Substitutions in a nanobody against Peptidoglycan-binding LysM

The target was Peptidoglycan-binding LysM from Cellvibrio sp. PSBB006.

Target sequence: MIQFSIKPRLCVLAAKEEVCRDELEVTWAAEEARSLCLYQSGESMPLRCWENQTQGAYQFNITASTSVDFHLREEEGTQALGSEVFEVVYDQKKFRKQRRNPWSFF

Starting nanobody, numbered sequentially along the chain: QVQLVESGGGSVQAGGSLRLSCAASGNISNIGWMGWFRQGPGKEREGVASIRRRKGTTYYTDSVKGRFTISQDNAKNTIYLQMNSLKPEDTAMYFCAGTPPARPFTQDASQWPYWGRGTQVTVSS

Co-folded model of the target and the binder:
């Protein structure tokens, strides 16, 4: 069993922002030594690998306009062993102000 | 001390091919991973292809997978990047890079201590 987490997990985009920019920290721990790679899902090149470790951490910068999935995989393995999401959401206050119908002033 | 020297850059029309070479010298037993990074105009340096010298494990960024092939000739202490079906967006300075042995793989260029001077690849439409 692998403990896998990401911090922060959420970015809320304000009305002026088109992308989230943040520094993410990924951590994992296992009961036995593992050789694992961290992937952004859908990408073929791993962000970082660990060899024969019971835990790992990795900090990196992210720029994202939509939510991004990350997973761990055994080195040379194909099955995801854990999955985490950096969520990107838009500020609902922007849409609340836009709900007023401009035609109603005619 | 490890020294990396790139060659094979140049100008080519879209759809063309180039082959880059990176010769390693000095204490070559002190190299675990080797690979290619590139930096285009106004862009950050990004990983392109990497090879683990002992195991031969390779990784490619998605934008080049199927078009580029990294390989090695251990007798010459050289890695190659065969670049086929080149596109204008492949225009960049290409850098050879390497890591010490037992260093885990990472895409973070700041974690790679050995660098060449770079070779320019320009793809015109």
């Amino acid at each position: 069993m692998i403990q896998f987490s990401i911090k922060p997990r959420l970015c809320v985009l304000a009305a002026k922002e088109e992308v989230c920019r943040d520094e993410l920290e990924v951590t994992w721990a296992a009961e036995e030594a593992r050789s694992l790679c961290l992937y952004q899902s859908g990408e073929s090149m791993p962000l970082r690998c660990w060899e024969n470790q019971t835990q790992g951490a990795y900090q990196f910068n992210i720029t994202a306009s939509t939510s991004v999935d990350f997973h761990l995989r055994e080195e040379e393995g194909t099955q995801a062993l854990g999955s985490e999401v950096f969520e990107v959401v838009y500020d609902q206050k922007k849409f609340r102000k836009q709900r007023r119908n401009p035609w109603s002033f005619f | 001390q490890v020294q990396l020297v790139e060659s094979g850059g140049g100008s080519v029309q879209a759809g063309g091919s180039l082959r880059l070479s990176c010769a390693a010298s000095g204490n070559i037993s002190n190299i675990g991973w080797m690979g290619w990074f590139r930096q285009g105009p106004g862009k950050e340096r990004e990983g392109v292809a990497s090879i683990r010298r002992r195991k031969g494990t390779t990784y490619y960024t998605d934008s080049v997978k199927g078009r580029f092939t990294i390989s090695q000739d251990n007798a010459k202490n050289t890695i190659y990047l065969q670049m086929n079906s080149l596109k204008p967006e492949d225009t960049a300075m290409y850098f050879c890079a390497g890591t010490p042995p037992a260093r885990p793989f990472t895409q973070d260029a700041s974690q790679w201590p050995y660098w060449g001077r770079g070779t320019q690849v320009t793809v015109s439409s």

All structures and changes in binding were computed predictions, not laboratory measurements.

The first mutant changed the nanobody's phenylalanine 105 to leucine, in CDR3. It came out far behind the starting design in the prediction. Phe105 had rested against the target's Met45, Pro46 and Cys49, with a main-chain hydrogen bond to Cys49. With leucine, the nanobody could not be placed reliably, which suggested that a smaller hydrophobic side chain could not stand in for the ring.

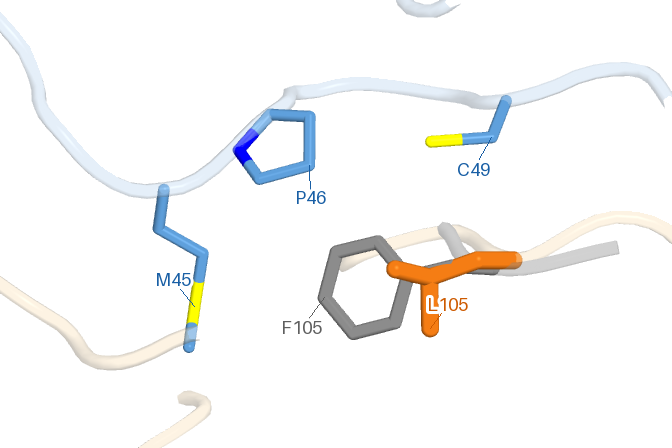
Phenylalanine 105 to leucine, with the old side chain in gray, the new one in orange and the target's Met45, Pro46 and Cys49 in blue. These views use one predicted model apiece and draw its polar contacts as dashes; the text follows the consensus of the predictions, so the two can differ.

Changing threonine 57 to glutamate, in CDR2, put the mutant far behind. Thr57 had only grazed the target's Glu76, and the mutant's position on the target was uncertain. Repulsion between the two glutamates was a plausible cause.

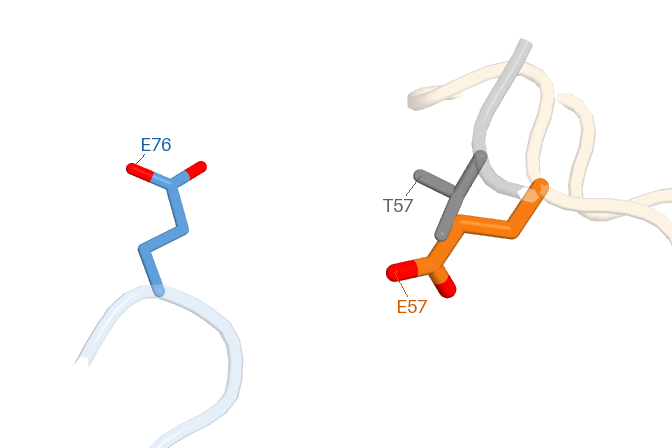
Threonine 57 to glutamate, beside the target's Glu76.

A CDR3 mutant combined proline 104 to glutamine with glutamine 107 to tryptophan. It fell far behind, with no dependable model of the complex. Pro104 had lightly brushed the target's Arg48, Cys49 and Trp50, whereas Gln107 had lain along Met45, Pro46 and Leu47 and hydrogen bonded to their backbone. A bulky indole may have disrupted those bonds, but the two substitutions were not tested separately.

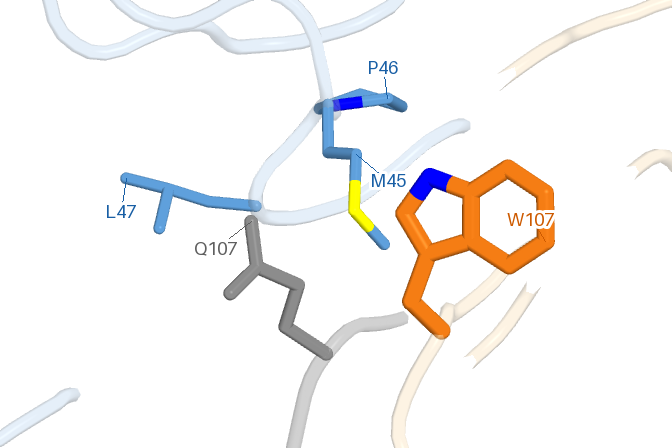
Glutamine 107 to tryptophan, with the target's Met45, Pro46 and Leu47.

The substitution of proline 104 to aspartate came out ahead in the prediction, and this mutant became the parent, the design on which further substitutions were made. Where proline had made only glancing contact, Asp104 settled against the target's Cys49 and Trp50 and hydrogen bonded to the backbone of Glu51. Elsewhere in the nanobody, Lys55 gained a salt bridge to Glu51 and Tyr59 reached Cys49, while Lys65 lost its hydrogen bond to the target's Ser44. The gains apparently outweighed both that loss and the closeness of Asp104 to the negative charge of Glu51.

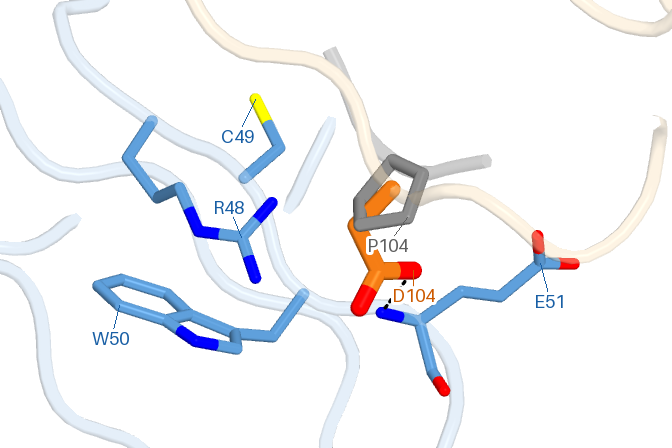
Proline 104 to aspartate, with the target's Arg48, Cys49, Trp50 and Glu51.

Phenylalanine 105 to tryptophan and threonine 106 to asparagine were made together in CDR3, and the mutant landed far behind the parent. Phe105 had covered the target's Met45, Pro46 and Cys49, and Thr106 had hydrogen bonded to the target's Tyr58. No reliable arrangement emerged for the mutant. The larger ring may have fitted poorly, though the asparagine could also have contributed.

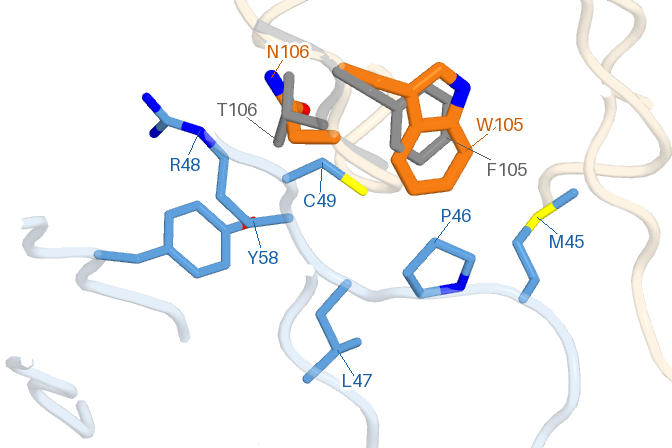
Phenylalanine 105 to tryptophan and threonine 106 to asparagine, with the target's Met45 through Cys49 and Tyr58.

Changing alanine 109 to proline, further along CDR3, left the prediction about level. Neither residue made lasting contact with the target. The nanobody's Lys65 regained its hydrogen bond to the target's Ser44 and leaned against it, but this brought no clear advantage, and alanine was kept.

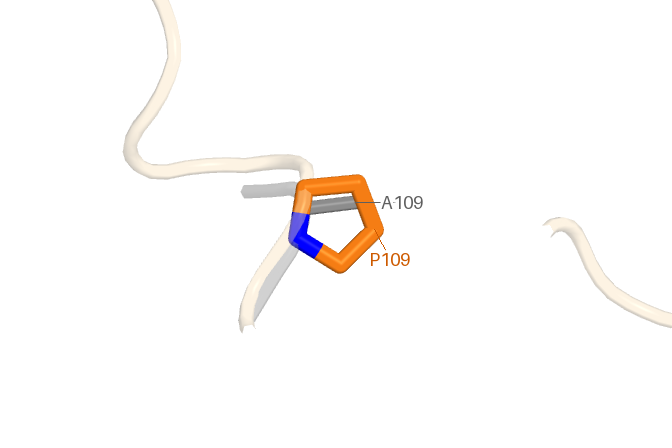
Alanine 109 to proline, with no target residue near enough to draw.

The next mutant paired tyrosine 59 to serine, in CDR2, with aspartate 104 to tyrosine. It came out far behind and could not be positioned with any certainty. Serine was probably too small to cover the target's Met45, Pro46 and Cys49 as Tyr59 had, and a tyrosine at 104 may have been unable to reproduce aspartate's hydrogen bond to the backbone of the target's Glu51. Either substitution, or both, could have been responsible.

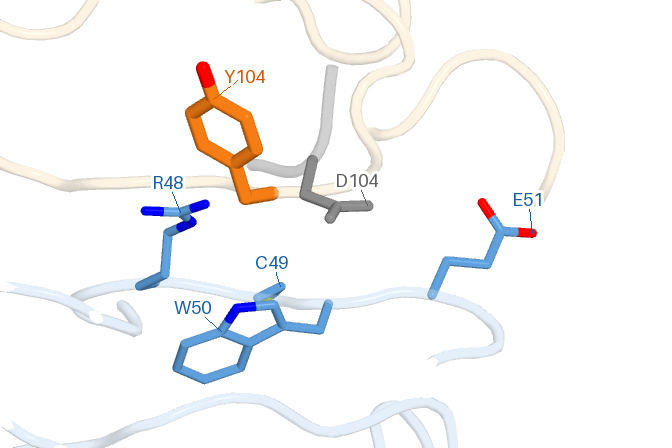
Aspartate 104 to tyrosine, near the target's Arg48, Cys49, Trp50 and Glu51.

With phenylalanine 105 to arginine, the nanobody dropped far behind the parent. The prediction offered no trustworthy complex to inspect, but a flexible, charged side chain seemed a poor match for the largely nonpolar target patch of Met45, Pro46 and Cys49 that the ring had occupied.

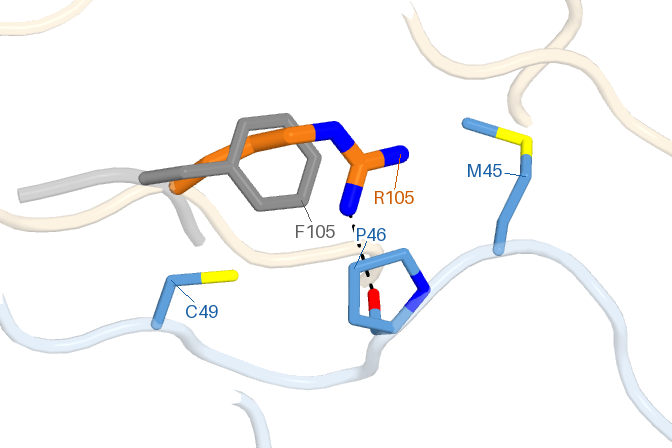
Phenylalanine 105 to arginine, with the target's Met45, Pro46 and Cys49.

Aspartate 104 to arginine finished far behind in the prediction. Asp104 had fitted against the target's Cys49 and Trp50 and bonded to the Glu51 backbone, while the mutant had no well-defined placement. A positive charge might have been expected to suit Glu51, but arginine was perhaps too long for the site, or was repelled by the target's nearby Arg48.

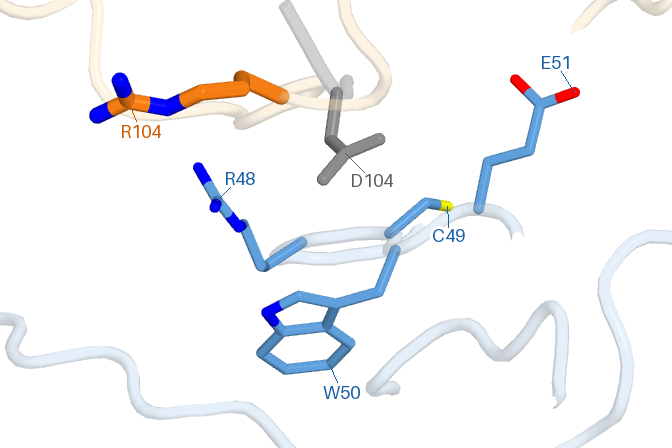
Aspartate 104 to arginine, beside the target's Arg48, Cys49, Trp50 and Glu51.

Changing glutamine 107 to arginine put the mutant far ahead, and it became the new parent. Like glutamine, Arg107 lay along the target's Met45, Pro46 and Leu47 and kept the hydrogen bonds to the backbone of Met45 and Leu47. It gave up the bond to the Pro46 backbone but added a salt bridge to the target's Glu43. Arginine probably suited the site because its long stem preserved the packing while its charged tip reached an acidic partner.

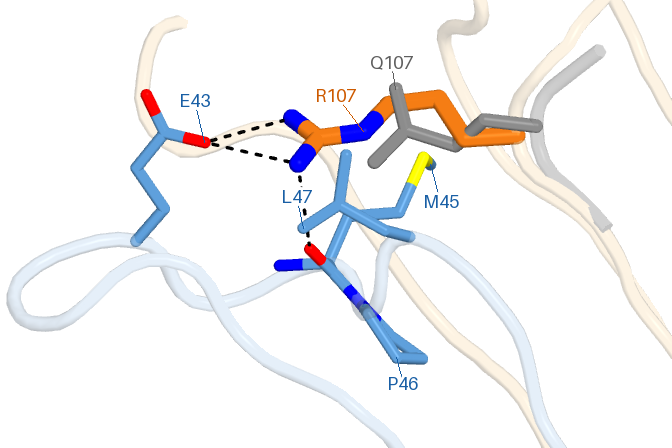
Glutamine 107 to arginine, with the target's Glu43, Met45, Pro46 and Leu47.

A mutant carrying aspartate 104 to leucine came out behind this parent, in which Asp104 had also formed a salt bridge with the target's Arg48. Leu104 sat against the target's Arg48, Trp50 and Glu51 and hydrogen bonded to Arg48 through its own backbone. However, the salt bridge, the Cys49 contact and the bond to the Glu51 backbone were gone, and the nanobody's Phe105 lost touch with Met45. Nonpolar contact apparently did not make up for the carboxylate's interactions.

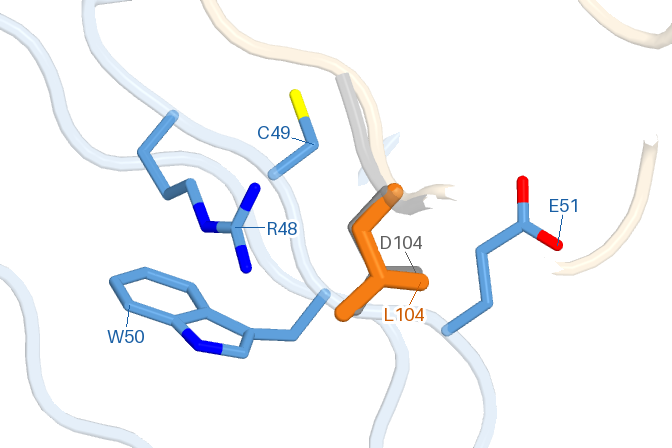
Aspartate 104 to leucine, with the target's Arg48, Cys49, Trp50 and Glu51.

Phenylalanine 105 to methionine left the mutant far behind. Met105 still touched the target's Pro46 and Cys49 and kept the main-chain hydrogen bond, but it no longer reached Met45. A new hydrogen bond from the nanobody's Thr57 to the target's Glu76 did not compensate. Since the backbone pairing survived, the result pointed to the importance of the ring itself.

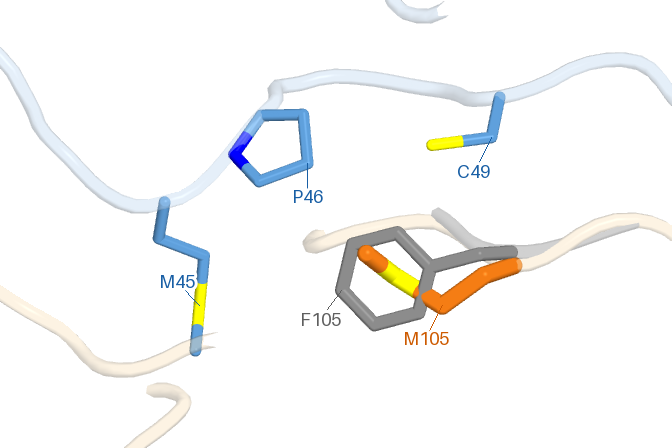
Phenylalanine 105 to methionine, beside the target's Met45, Pro46 and Cys49.

Arginine 103 to alanine and threonine 106 to aspartate were introduced together in CDR3. The mutant came out ahead, and both were carried forward. Thr106 had hydrogen bonded to the target's Tyr58 and the backbone of Leu47. Asp106 kept the Tyr58 bond, packed against Tyr58 and Arg48, and formed a salt bridge with Arg48. The nanobody's Asp104 also no longer sat close to the charge of Glu51. Position 103 had no stable target contact before or after, but it could have influenced the loop's shape or charge, so neither substitution could take sole credit.

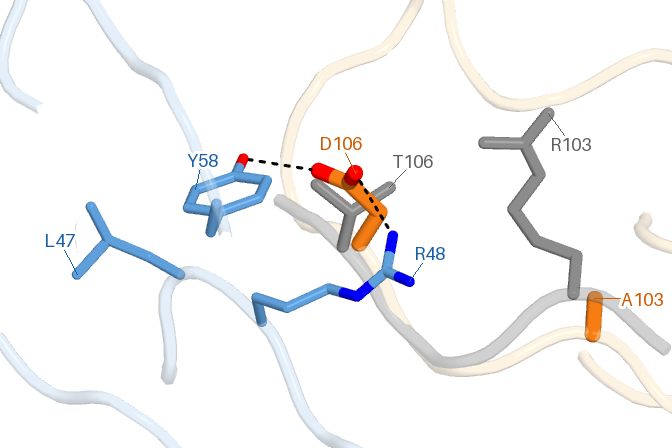
Threonine 106 to aspartate and arginine 103 to alanine, with the target's Leu47, Arg48 and Tyr58.

Aspartate 106 to isoleucine ran about even with the new parent and was not adopted. Ile106 still lay against the target's Arg48 and Tyr58, without the salt bridge or hydrogen bond. Those polar interactions therefore seemed dispensable here, perhaps because the packing that both side chains provided mattered more.

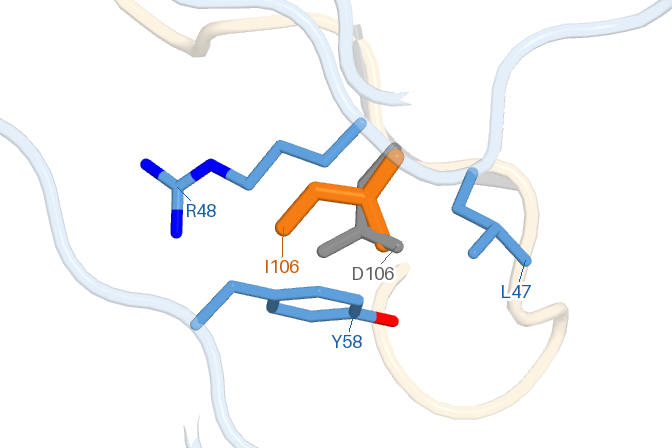
Aspartate 106 to isoleucine, with the target's Leu47, Arg48 and Tyr58.

The prediction for phenylalanine 105 to isoleucine fell far behind the parent's and yielded no credible complex. Isoleucine is hydrophobic, but its branched shape probably could not span the target's Met45, Pro46 and Cys49 as the flat ring had.

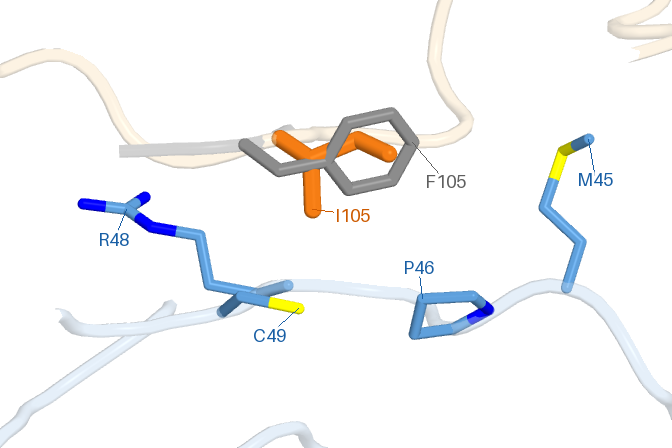
Phenylalanine 105 to isoleucine, with the target's Met45, Pro46, Arg48 and Cys49.

Changing lysine 55 to serine, in CDR2, made no appreciable difference, and the parent was retained. The salt bridge from Lys55 to the target's Glu51 disappeared, and serine made no persistent contact in its place. The bridge may have added little because the nanobody's Arg52 already paired with Glu51.

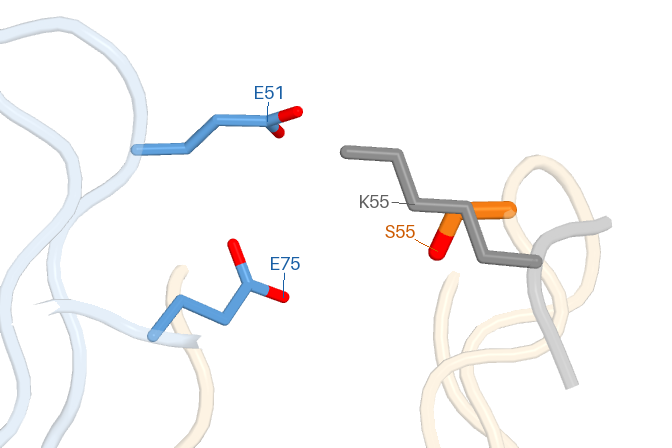
Lysine 55 to serine, near the target's Glu51 and Glu75.

A mutant with phenylalanine 105 to valine came out far behind. Its placement on the target was unresolved, but the short side chain presumably left much of the target's Met45, Pro46 and Cys49 patch uncovered.

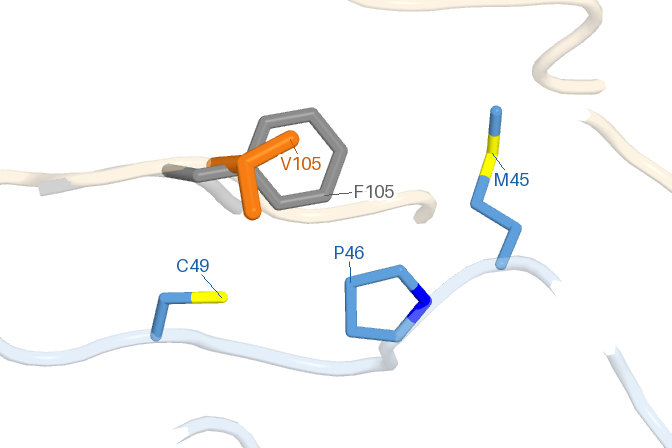
Phenylalanine 105 to valine, with the target's Met45, Pro46 and Cys49.

The best design overall combined arginine 103 to alanine, proline 104 to aspartate, threonine 106 to aspartate and glutamine 107 to arginine. It came out far ahead of the starting nanobody, with a confidently predicted interface.

Final sequence: QVQLVESGGGSVQAGGSLRLSCAASGNISNIGWMGWFRQGPGKEREGVASIRRRKGTTYYTDSVKGRFTISQDNAKNTIYLQMNSLKPEDTAMYFCAGTPPAADFDRDASQWPYWGRGTQVTVSS

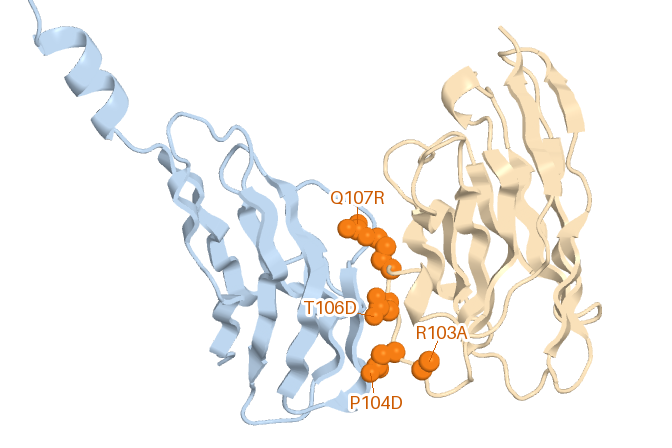
The whole final complex, with the target in pale blue, the nanobody in pale orange and the side chains that differ from the start as orange spheres.

Against this target, the predictions favored a binder whose CDR3 positions 104 to 107 lay along the target stretch from Glu43 to Glu51, pairing backbones at Leu47 and Cys49. They preferred phenylalanine at 105, over the target's Met45, Pro46 and Cys49. At 107 they favored arginine, which packed along the target and reached Glu43. At 104 they favored a short acidic side chain, able to bond to the Glu51 backbone and pair with Arg48. Position 106 accepted either aspartate or isoleucine against the target's Arg48 and Tyr58.

Around this core, the binder's Arg52 paired with the target's Glu51 and Glu75, its Tyr59 shared the nonpolar patch with Phe105, and its framework residues Asp62 and Lys65 bonded to the target's Ser44, though none of these supporting residues was tested alone. Serine at 55 and proline at 109 were tolerated without benefit. The predictions disfavored leucine or arginine at 104, glutamate at 57 beside the target's Glu76, and every replacement tried for Phe105, even the hydrophobic ones.